# Side-chain changes in a nanobody against a biotin carrier protein

The target is the biotin carboxyl carrier protein of acetyl-CoA carboxylase from Moorella, the component that carries biotin between the enzyme's active sites. The site is a patch of strands and loops where aromatic and aliphatic side chains lie among charged and polar ones.

Target sequence: MKRHFQVTVNGETFNVEVEELGRGFDYLQPVIKNQSKKSTFIYHNDIPNQRPHMPQNDFTVTAPLPGTVVDVWVKPGQKVSQGQVLLIIEAMKMENEIQAPFDGVVHEIMVQAGSSVTGGQPLVRLGH

Starting binder, a 112-residue nanobody: EVQLVESGGGLVQAGGSLRLSCVASGIITESDLLAWYRQPPGNERDWVATIKGRRPYYADSVKGRFTVSRDNAKNTLYLQMNSLEPEDTATYYCWDFDYDIWGQGTLVTVSS

In silico complex, binder last:
């Protein structure tokens, strides 16, 4: 038995070893989900070059009307591009694609498939 | 265990075409949402195209030039890339939403 590779299906166990490897299973996450270090410090806020930090870098995408979430197409930590569909809401017998309004990173998903939502209800929080 | 393996990358001149494949080495008959991303050298990974069932979606930068498709019998996702430009140079990755897994990537280099 070995190494456990590790079944990578649905996180049975990640810590395989041979899993090769300690690449960190997130070797392919090129920083977006940087574990804290990379996202802030390596980015180095040059001390003399401090940008004003906008309060809450995040933008909350909200439901345009009442409906039911049919599907969610993104996961927390994922980078998205403007126009990319984040989730689908059925309202008025039509599927409404809720798209990212700008390039960003998914910080939080506040609904799941099957959720009923009201107009204006928060759906996804995007940040930089 | 499900793994995704991309292939078909290589060096091509601007204006050329390539077709990438992403083969799942496991049972992915339930996967309904698949995507292509790309990471240009030195940059972040960017979304390229998504397919939900048979319905495709594209980033603006590739609309009209790239076509995503899938062959469920072969558990394969394809990306046909036409009219390639040097800005399309990147490592291309496929992603399966349902299993939340990525392939290892295949490098595409478009020379000017």
């Amino acid at each position: 038995m070995k190494r456990h590779f590790q079944v990578t299906v649905n996180g049975e166990t990640f810590n395989v070893e041979v899993e090769e490897l300690g690449r960190g299973f997130d070797y392919l996450q090129p920083v977006i989900k940087n574990q804290s270090k990379k996202s802030t410090f390596i980015y180095h806020n040059d001390i003399p070059n401090q940008r004003p930090h906008m309060p809450q870098n995040d933008f909350t995408v909200t439901a345009p009307l009442p409906g039911t979430v049919v599907d969610v197409w993104v996961k927390p930590g994922q980078k998205v591009s403007q126009g990319q569909v984040l989730l689908i809401i059925e309202a008025m017998k039509m599927e409404n694609e809720i798209q990212a309004p700008f390039d960003g990173v998914v910080h939080e998903i506040m609904v799941q498939a099957g959720s009923s939502v009201t107009g204006g209800q928060p759906l996804v929080r995007l940040g930089h | 265990e499900v793994q995704l393996v991309e292939s078909g990358g290589g060096l091509v001149q601007a204006g050329g075409s390539l077709r990438l494949s992403c083969v799942a080495s496991g049972i992915i008959t339930e996967s309904d949402l698949l995507a292509w991303y790309r990471q240009p050298p030195g940059n972040e990974r960017d979304w390229v195209a998504t397919i939900k069932g048979r319905r495709p979606y594209y980033a603006d930068s590739v609309k009209g030039r790239f076509t995503v498709s899938r062959d469920n019998a072969k558990n394969t996702l394809y990306l046909q890339m036409n009219s390639l430009e040097p800005e399309d140079t990147a490592t291309y990755y496929c992603w399966d939403f349902d299993y939340d897994i990525w392939g290892q990537g295949t490098l595409v280099t478009v020379s000017s």

Numbering runs sequentially along each chain and follows no antibody scheme. Every structure here is a model, and every verdict on binding comes from computed scores, not experiments.

In the starting model, CDR1, CDR2 and CDR3 all touch the target's Trp73, while CDR3 also lies against the target's Lys75. The binder's framework joins in, with Glu44 and Asp46 forming salt bridges to the target's Lys79. Each candidate makes one change to the template, the best design so far, and is compared with it.

## Y57M

The binder's Tyr57, in CDR2, packs against the target's Trp73 and Val85 and hydrogen-bonds to its Glu97. With methionine here, the candidate is far inferior by the score. Met57 keeps both packing partners but loses the hydrogen bond. Hydrophobic contact with no polar bond to accompany it may be insufficient at this position.

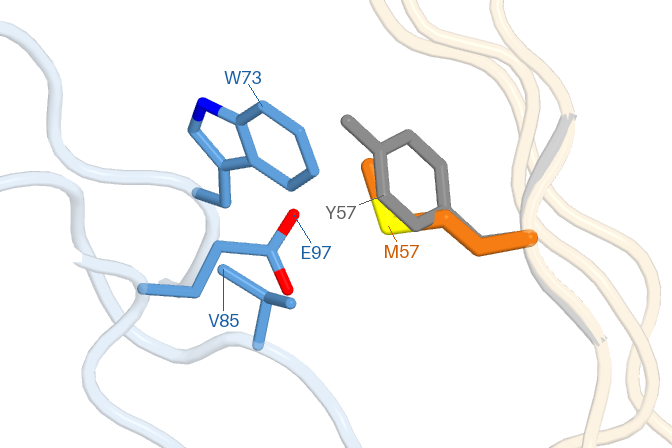
Y57M, with the old binder laid onto the new pose, the old side chain gray, the new one orange, and the target's Trp73, Val85 and Glu97 blue. The close-ups each come from a single predicted structure, whose polar contacts are dashed; the text follows the consensus of the predictions, so the two can differ.

## Y57H

Histidine offers a smaller, polar ring in place of the tyrosine that touches the target's Trp73, Val85 and Glu97. The change is predicted to diminish binding sharply. Yet His57 packs against all three and keeps a hydrogen bond to Glu97, while the binder's Arg55 gains packing on that glutamate and a salt bridge to the target's Glu95. The contacts do not explain the loss.

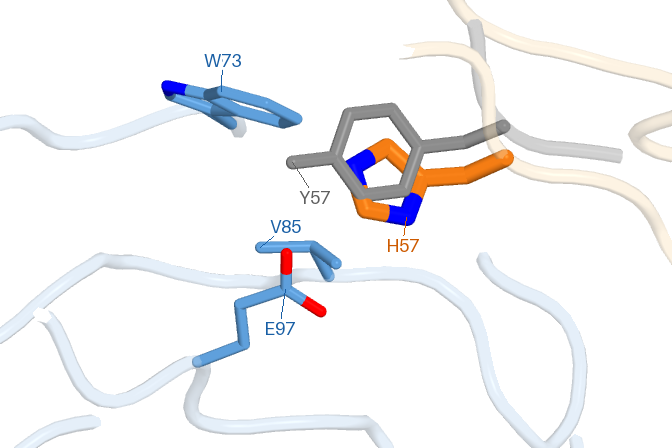
Y57H beside the target's Trp73, Val85 and Glu97.

## D100L

In CDR3, the binder's Asp100 rests against the target's Lys75. Leucine in its place is expected to make a much weaker binder, and the complex cannot be modelled with confidence. Although the aspartate forms no steady salt bridge, its negative charge may suit the lysine's surroundings in a way that a hydrocarbon cannot.

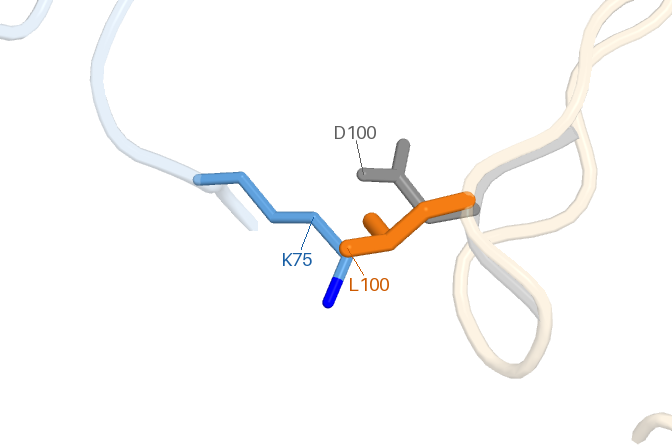
D100L laid onto the template's pose, with the target's Lys75.

## W95F

The binder's Trp95, also in CDR3, lies against the target's Lys75 and Gln78. Trimming it to phenylalanine leaves the candidate far inferior by the score, with no reliable placement on the target. The larger indole may be needed to cover those side chains or to support CDR3 itself.

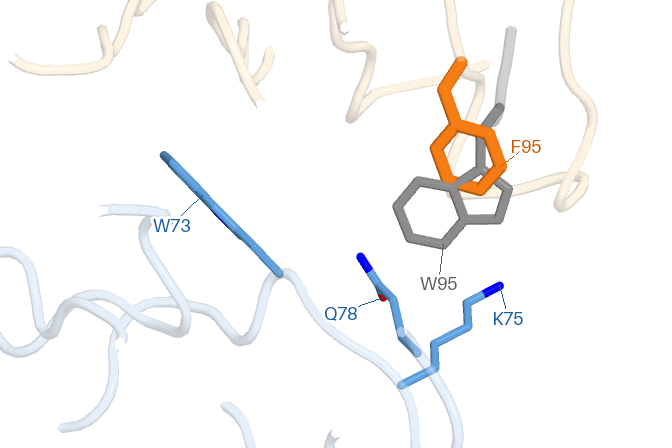
W95F with the target's Trp73, Lys75 and Gln78.

## F97D

The binder's Phe97 in CDR3 spans the target's Trp73, Val74 and Lys75, and its backbone hydrogen-bonds to that lysine. Substituting aspartate is predicted to diminish binding greatly. No convincing pose emerges. A nearby lysine might seem to invite an acid, but this short carboxylate probably gives up the ring's packing and is costly to shield from water.

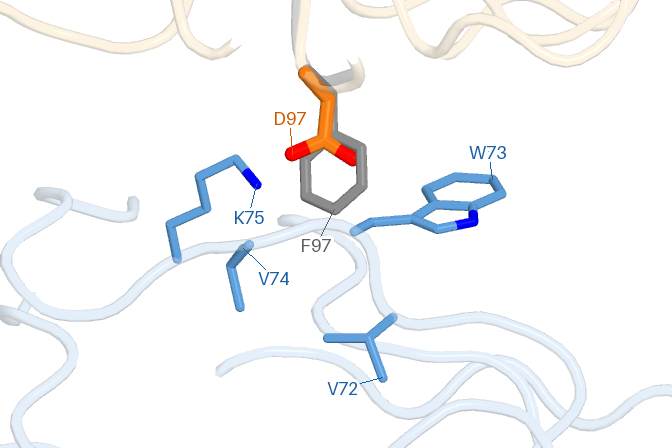
F97D laid onto the template's pose, with the target's Val72, Trp73, Val74 and Lys75.

## F97S

This candidate replaces the same phenylalanine, which covers the target's Trp73 through Lys75, with a small neutral serine. A much weaker binder is expected, and again the docking is uncertain. Charge therefore cannot be the whole problem with aspartate; both side chains may simply be too short to engage this stretch.

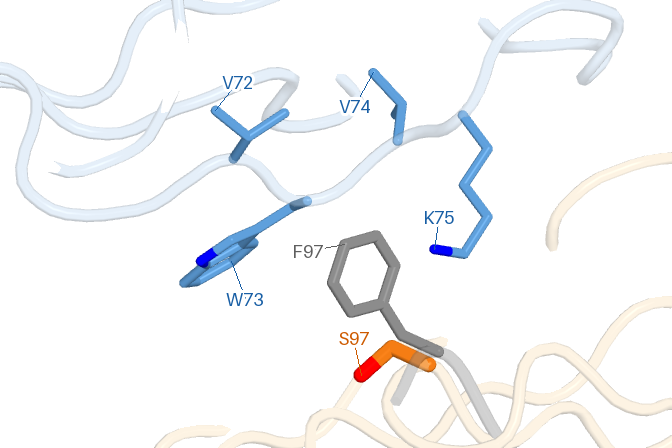
F97S laid onto the template's pose, with the target's Val72, Trp73, Val74 and Lys75.

## D32N

The binder's Asp32 sits in CDR1 and has no persistent contact with the target. Neutralizing it to asparagine is inferior by the score. Asn32 makes no lasting contact either, so any effect is presumably indirect, through loop shape or overall charge.

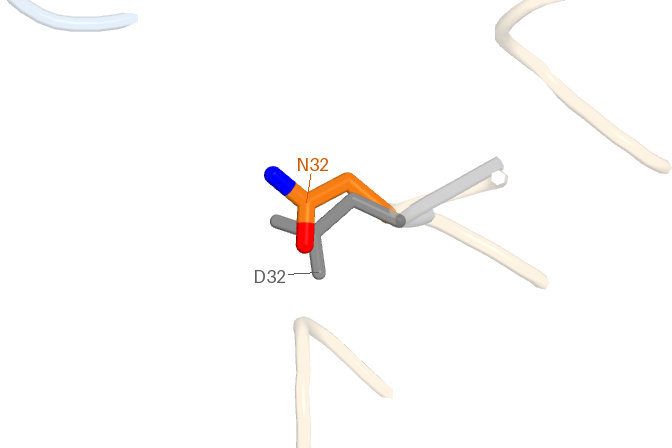
D32N, with no target residue near enough to draw.

## D100S

Here serine replaces the binder's Asp100, the CDR3 neighbor of the target's Lys75. The change is predicted to diminish binding. Ser100 hydrogen-bonds to the lysine, and in a shifted pose the binder's Arg45 and Trp47 gain backbone hydrogen bonds to the target's Lys79 and Ser81, respectively. However, the binder's Trp95 comes away from the target's Lys75 and Gln78. Serine's polarity may explain why it fares less badly than leucine, though neither supplies aspartate's charge.

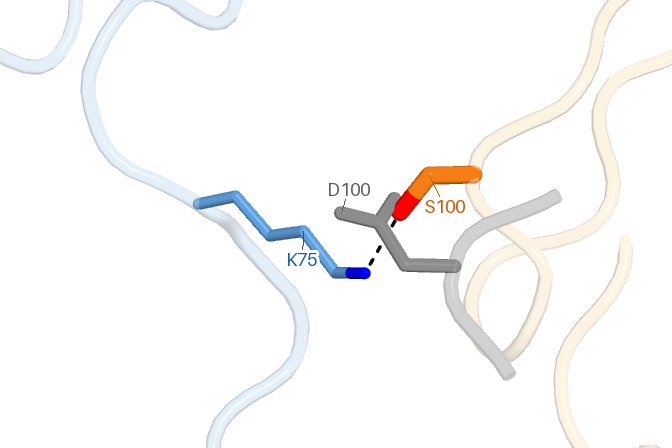
D100S next to the target's Lys75.

## I28L

The binder's Ile28, in CDR1, does not steadily touch the target. Exchanging it for leucine leaves the score essentially level, and the template stays as it is. Leu28 also stays clear of the interface, as one might expect of an exchange between isomers away from the contact surface.

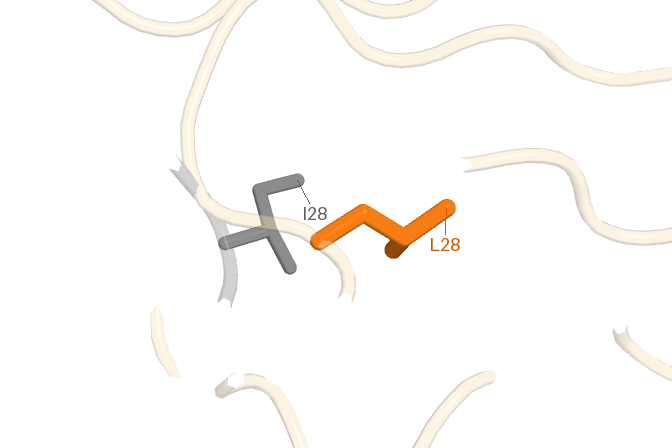
I28L, with no target residue within drawing range.

## T50K

The binder's Thr50 in CDR2 lies near the interface without making a consistent contact. With lysine there, the candidate is expected to be a far weaker binder. It has no trustworthy pose, plausibly because a long, charged side chain does not fit the space facing the target's Trp73 and Val85.

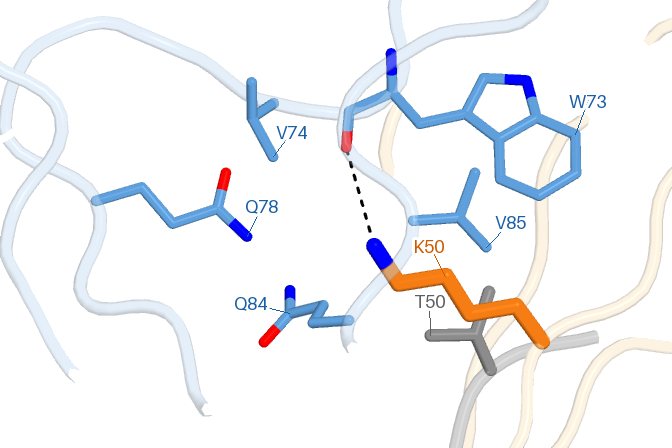
T50K with the target's Trp73, Val74, Gln78, Gln84 and Val85.

## Y99R

The binder's Tyr99 belongs to CDR3 but has no regular partner on the target. Arginine proves inferior by the score. It finds no steady partner either, and the pose moves. The contacts offer no explanation, though the change could disturb a loop whose other residues do touch the target.

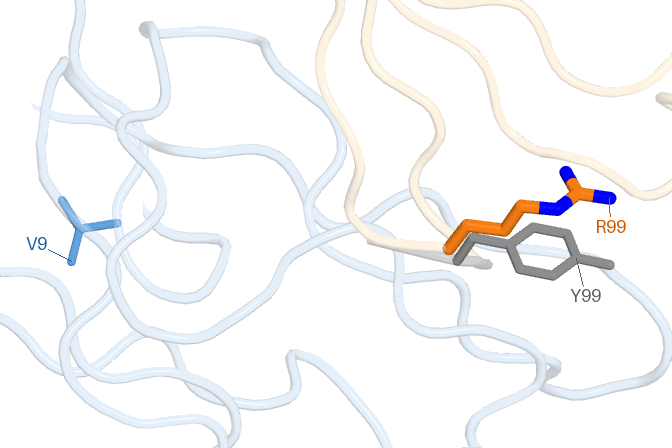
Y99R with the target's Val9.

## Y57V

A short, branched valine now replaces the binder's Tyr57, with its contacts to the target's Trp73, Val85 and Glu97. This is predicted to diminish binding, though less than methionine does. Val57 keeps the packing on Trp73 and Val85 and loses the hydrogen bond. The binder's Trp47 gains the target's Gly83, and its Arg55 gains the target's Trp73 and Glu95. Those additions may partly offset having no polar bond at position 57.

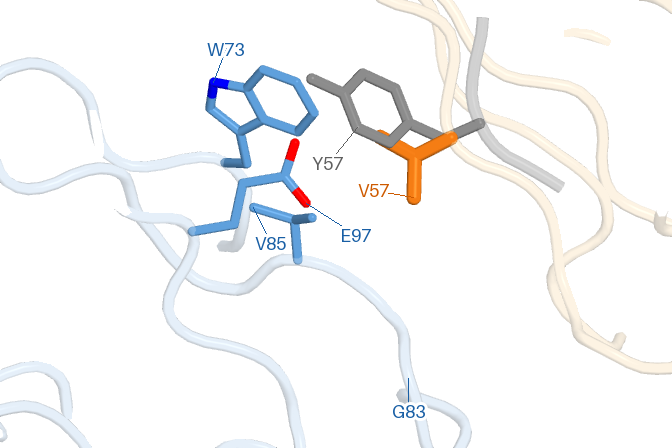
Y57V among the target's Trp73, Gly83, Val85 and Glu97.

## Y57R

Arginine puts a positive charge where the binder's Tyr57 packs on the target's Trp73 and Val85 and bonds to its Glu97. The expectation is a weaker binder. The pose shifts, and Arg57 forms a salt bridge to Glu97 and keeps Val85 but leaves Trp73; the binder's Arg55 also pairs with the target's Glu95. As with histidine, engaging Glu97 is evidently no guarantee, perhaps because an exposed salt bridge gains little over solvation.

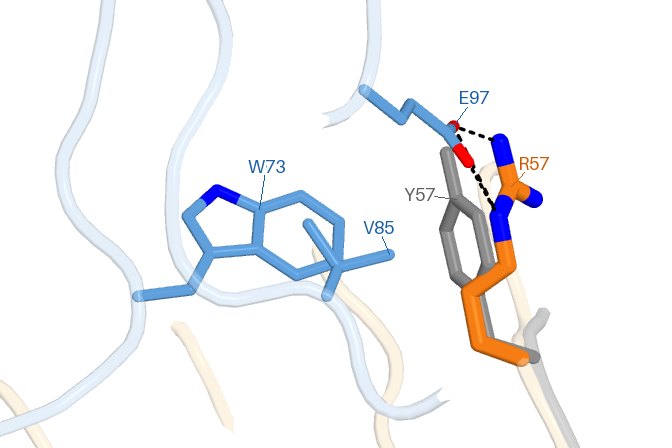
Y57R with the target's Trp73, Val85 and Glu97.

## E30D

The binder's Glu30 in CDR1 has no stable contact with the target. Shortening it to aspartate preserves the charge, and the candidate is inferior by the score. Asp30 remains out of contact while the pose shifts, so the interface gives no direct reason.

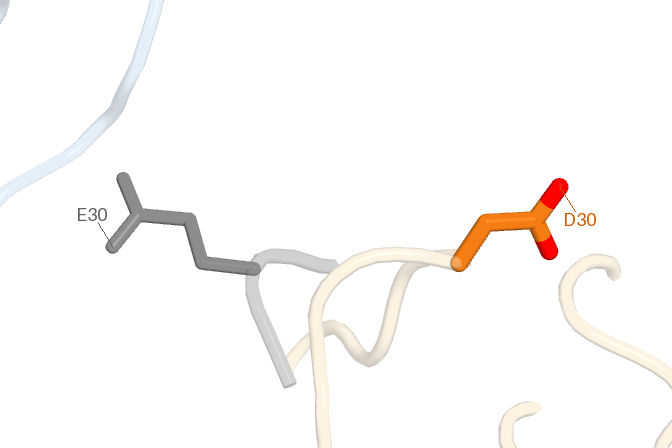
E30D, with the old binder laid onto the new pose and no target residue close enough to draw.

## F97P

Proline replaces the binder's Phe97, which lies along the target's Trp73, Val74 and Lys75 and bonds to the last through its backbone. Predicted binding falls steeply, and no dependable complex results. Proline has little reach, lacks a backbone NH and restricts the loop, any of which could upset the pairing with Lys75.

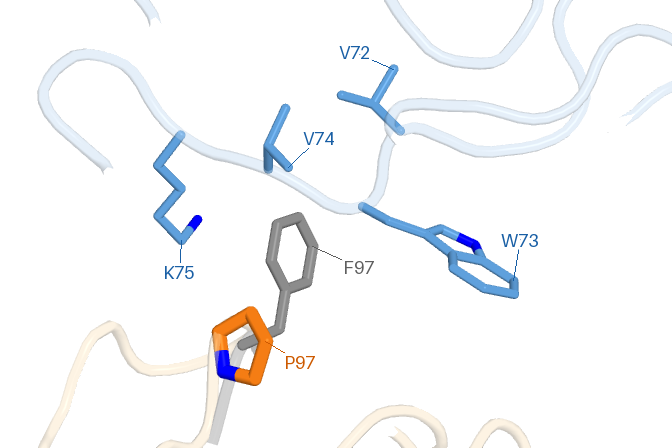
F97P laid onto the template's pose, with the target's Val72, Trp73, Val74 and Lys75.

## Y57N

Asparagine puts a short amide in place of the binder's Tyr57, which contacts the target's Trp73, Val85 and Glu97. The change is predicted to boost binding, and this candidate becomes the template.

Asn57 leaves Trp73 and Glu97, hydrogen-bonds to the backbone of the target's Gly83 and Val85, and packs against its Gln84 and Val85. As the pose shifts, the binder's Trp47, Lys52 and Arg55 gain packing on the target's Gly83, Asp71 and Trp73, respectively. In exchange, the binder's Tyr37 and Trp95 lose the target's Gln78, and its Asp46 loses the target's Lys79.

The likely advantage is the match to the target's main chain, which none of the other residues tried here achieves. An amide can both donate and accept hydrogen bonds, and backbone groups are relatively fixed partners.

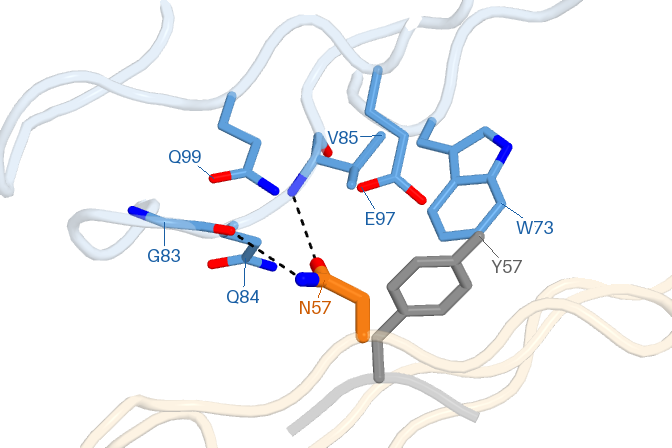
Y57N with the target's Trp73, Gly83, Gln84, Val85, Glu97 and Gln99.

## K52R

In the template carrying Y57N, the binder's Lys52 in CDR2 packs against the target's Asp71 and Trp73 and forms a salt bridge with the aspartate. Arginine is inferior by the score, so lysine stays. Arg52 keeps all the same contacts, leaving the loss unexplained, although its broader guanidinium may fit less comfortably.

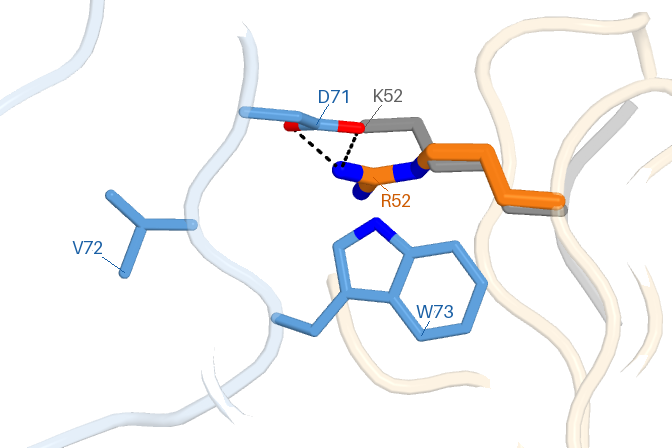
K52R beside the target's Asp71, Val72 and Trp73.

## F97Q

Glutamine replaces the binder's Phe97, which still packs along the target's Trp73, Val74 and Lys75 with a backbone hydrogen bond to the lysine. This candidate is expected to be a stronger binder, and the change is kept.

Gln97 retains both the packing and the backbone bond at Lys75. It gives up the packing on Trp73 and Val74, but hydrogen-bonds to the target's Trp73 backbone and to its Gln78, which lost binder contacts with Y57N. Glutamine appears to have the reach that aspartate, serine and proline lack. Those three were tried before Y57N, however, so the comparison is imperfect.

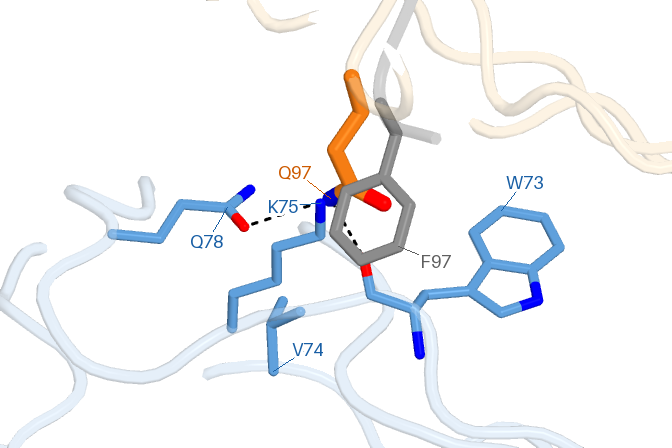
F97Q with the target's Trp73, Val74, Lys75 and Gln78.

## The final design

The best design carries Y57N and F97Q. It is far superior to the start by the score, and its interface is modelled with confidence.

Final sequence: EVQLVESGGGLVQAGGSLRLSCVASGIITESDLLAWYRQPPGNERDWVATIKGRRPNYADSVKGRFTVSRDNAKNTLYLQMNSLEPEDTATYYCWDQDYDIWGQGTLVTVSS

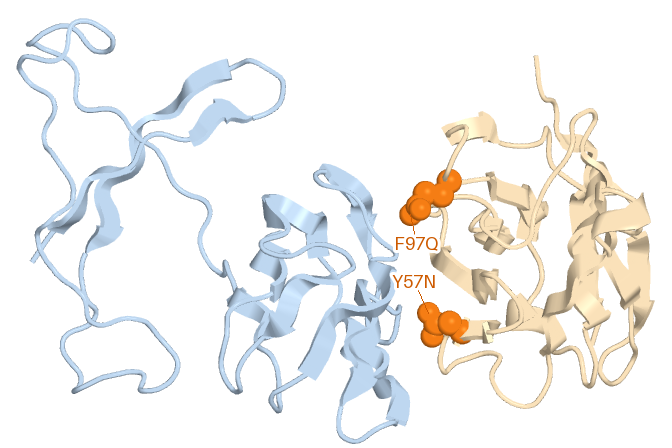
The whole final complex, with the target pale blue, the binder pale orange and the side chains that differ from the start as orange spheres.

## What this target wants

The predictions favor a binder that surrounds the target's Trp73 and bonds to the main chain nearby. The binder's Leu33, Thr50, Lys52 and Arg55 pack against that tryptophan. Neutral amides of suitable length supply the backbone bonds: asparagine at binder position 57 for the target's Gly83 and Val85, and glutamine at binder position 97 for the Trp73 backbone, with further contacts to the target's Lys75 and Gln78.

Around this center, the models favor complementary charge. The binder's Lys52 pairs with the target's Asp71, its Arg55 with the target's Glu95 and Glu97, and its Glu44 with the target's Lys79. The binder's Trp47 covers the target's Ser81, Gly83 and Gln84.

On the binder, the predictions argue against aspartate, serine or proline at 97, lysine at 50, arginine at 52, and methionine, histidine, valine or arginine at 57. They favor keeping Trp95 and Asp100, although both were tested only in the starting design and neither is a steady contact in the final one. Even Glu30, Asp32 and Tyr99, without lasting target contacts, score better than their replacements, so a position away from the interface is not necessarily free to change.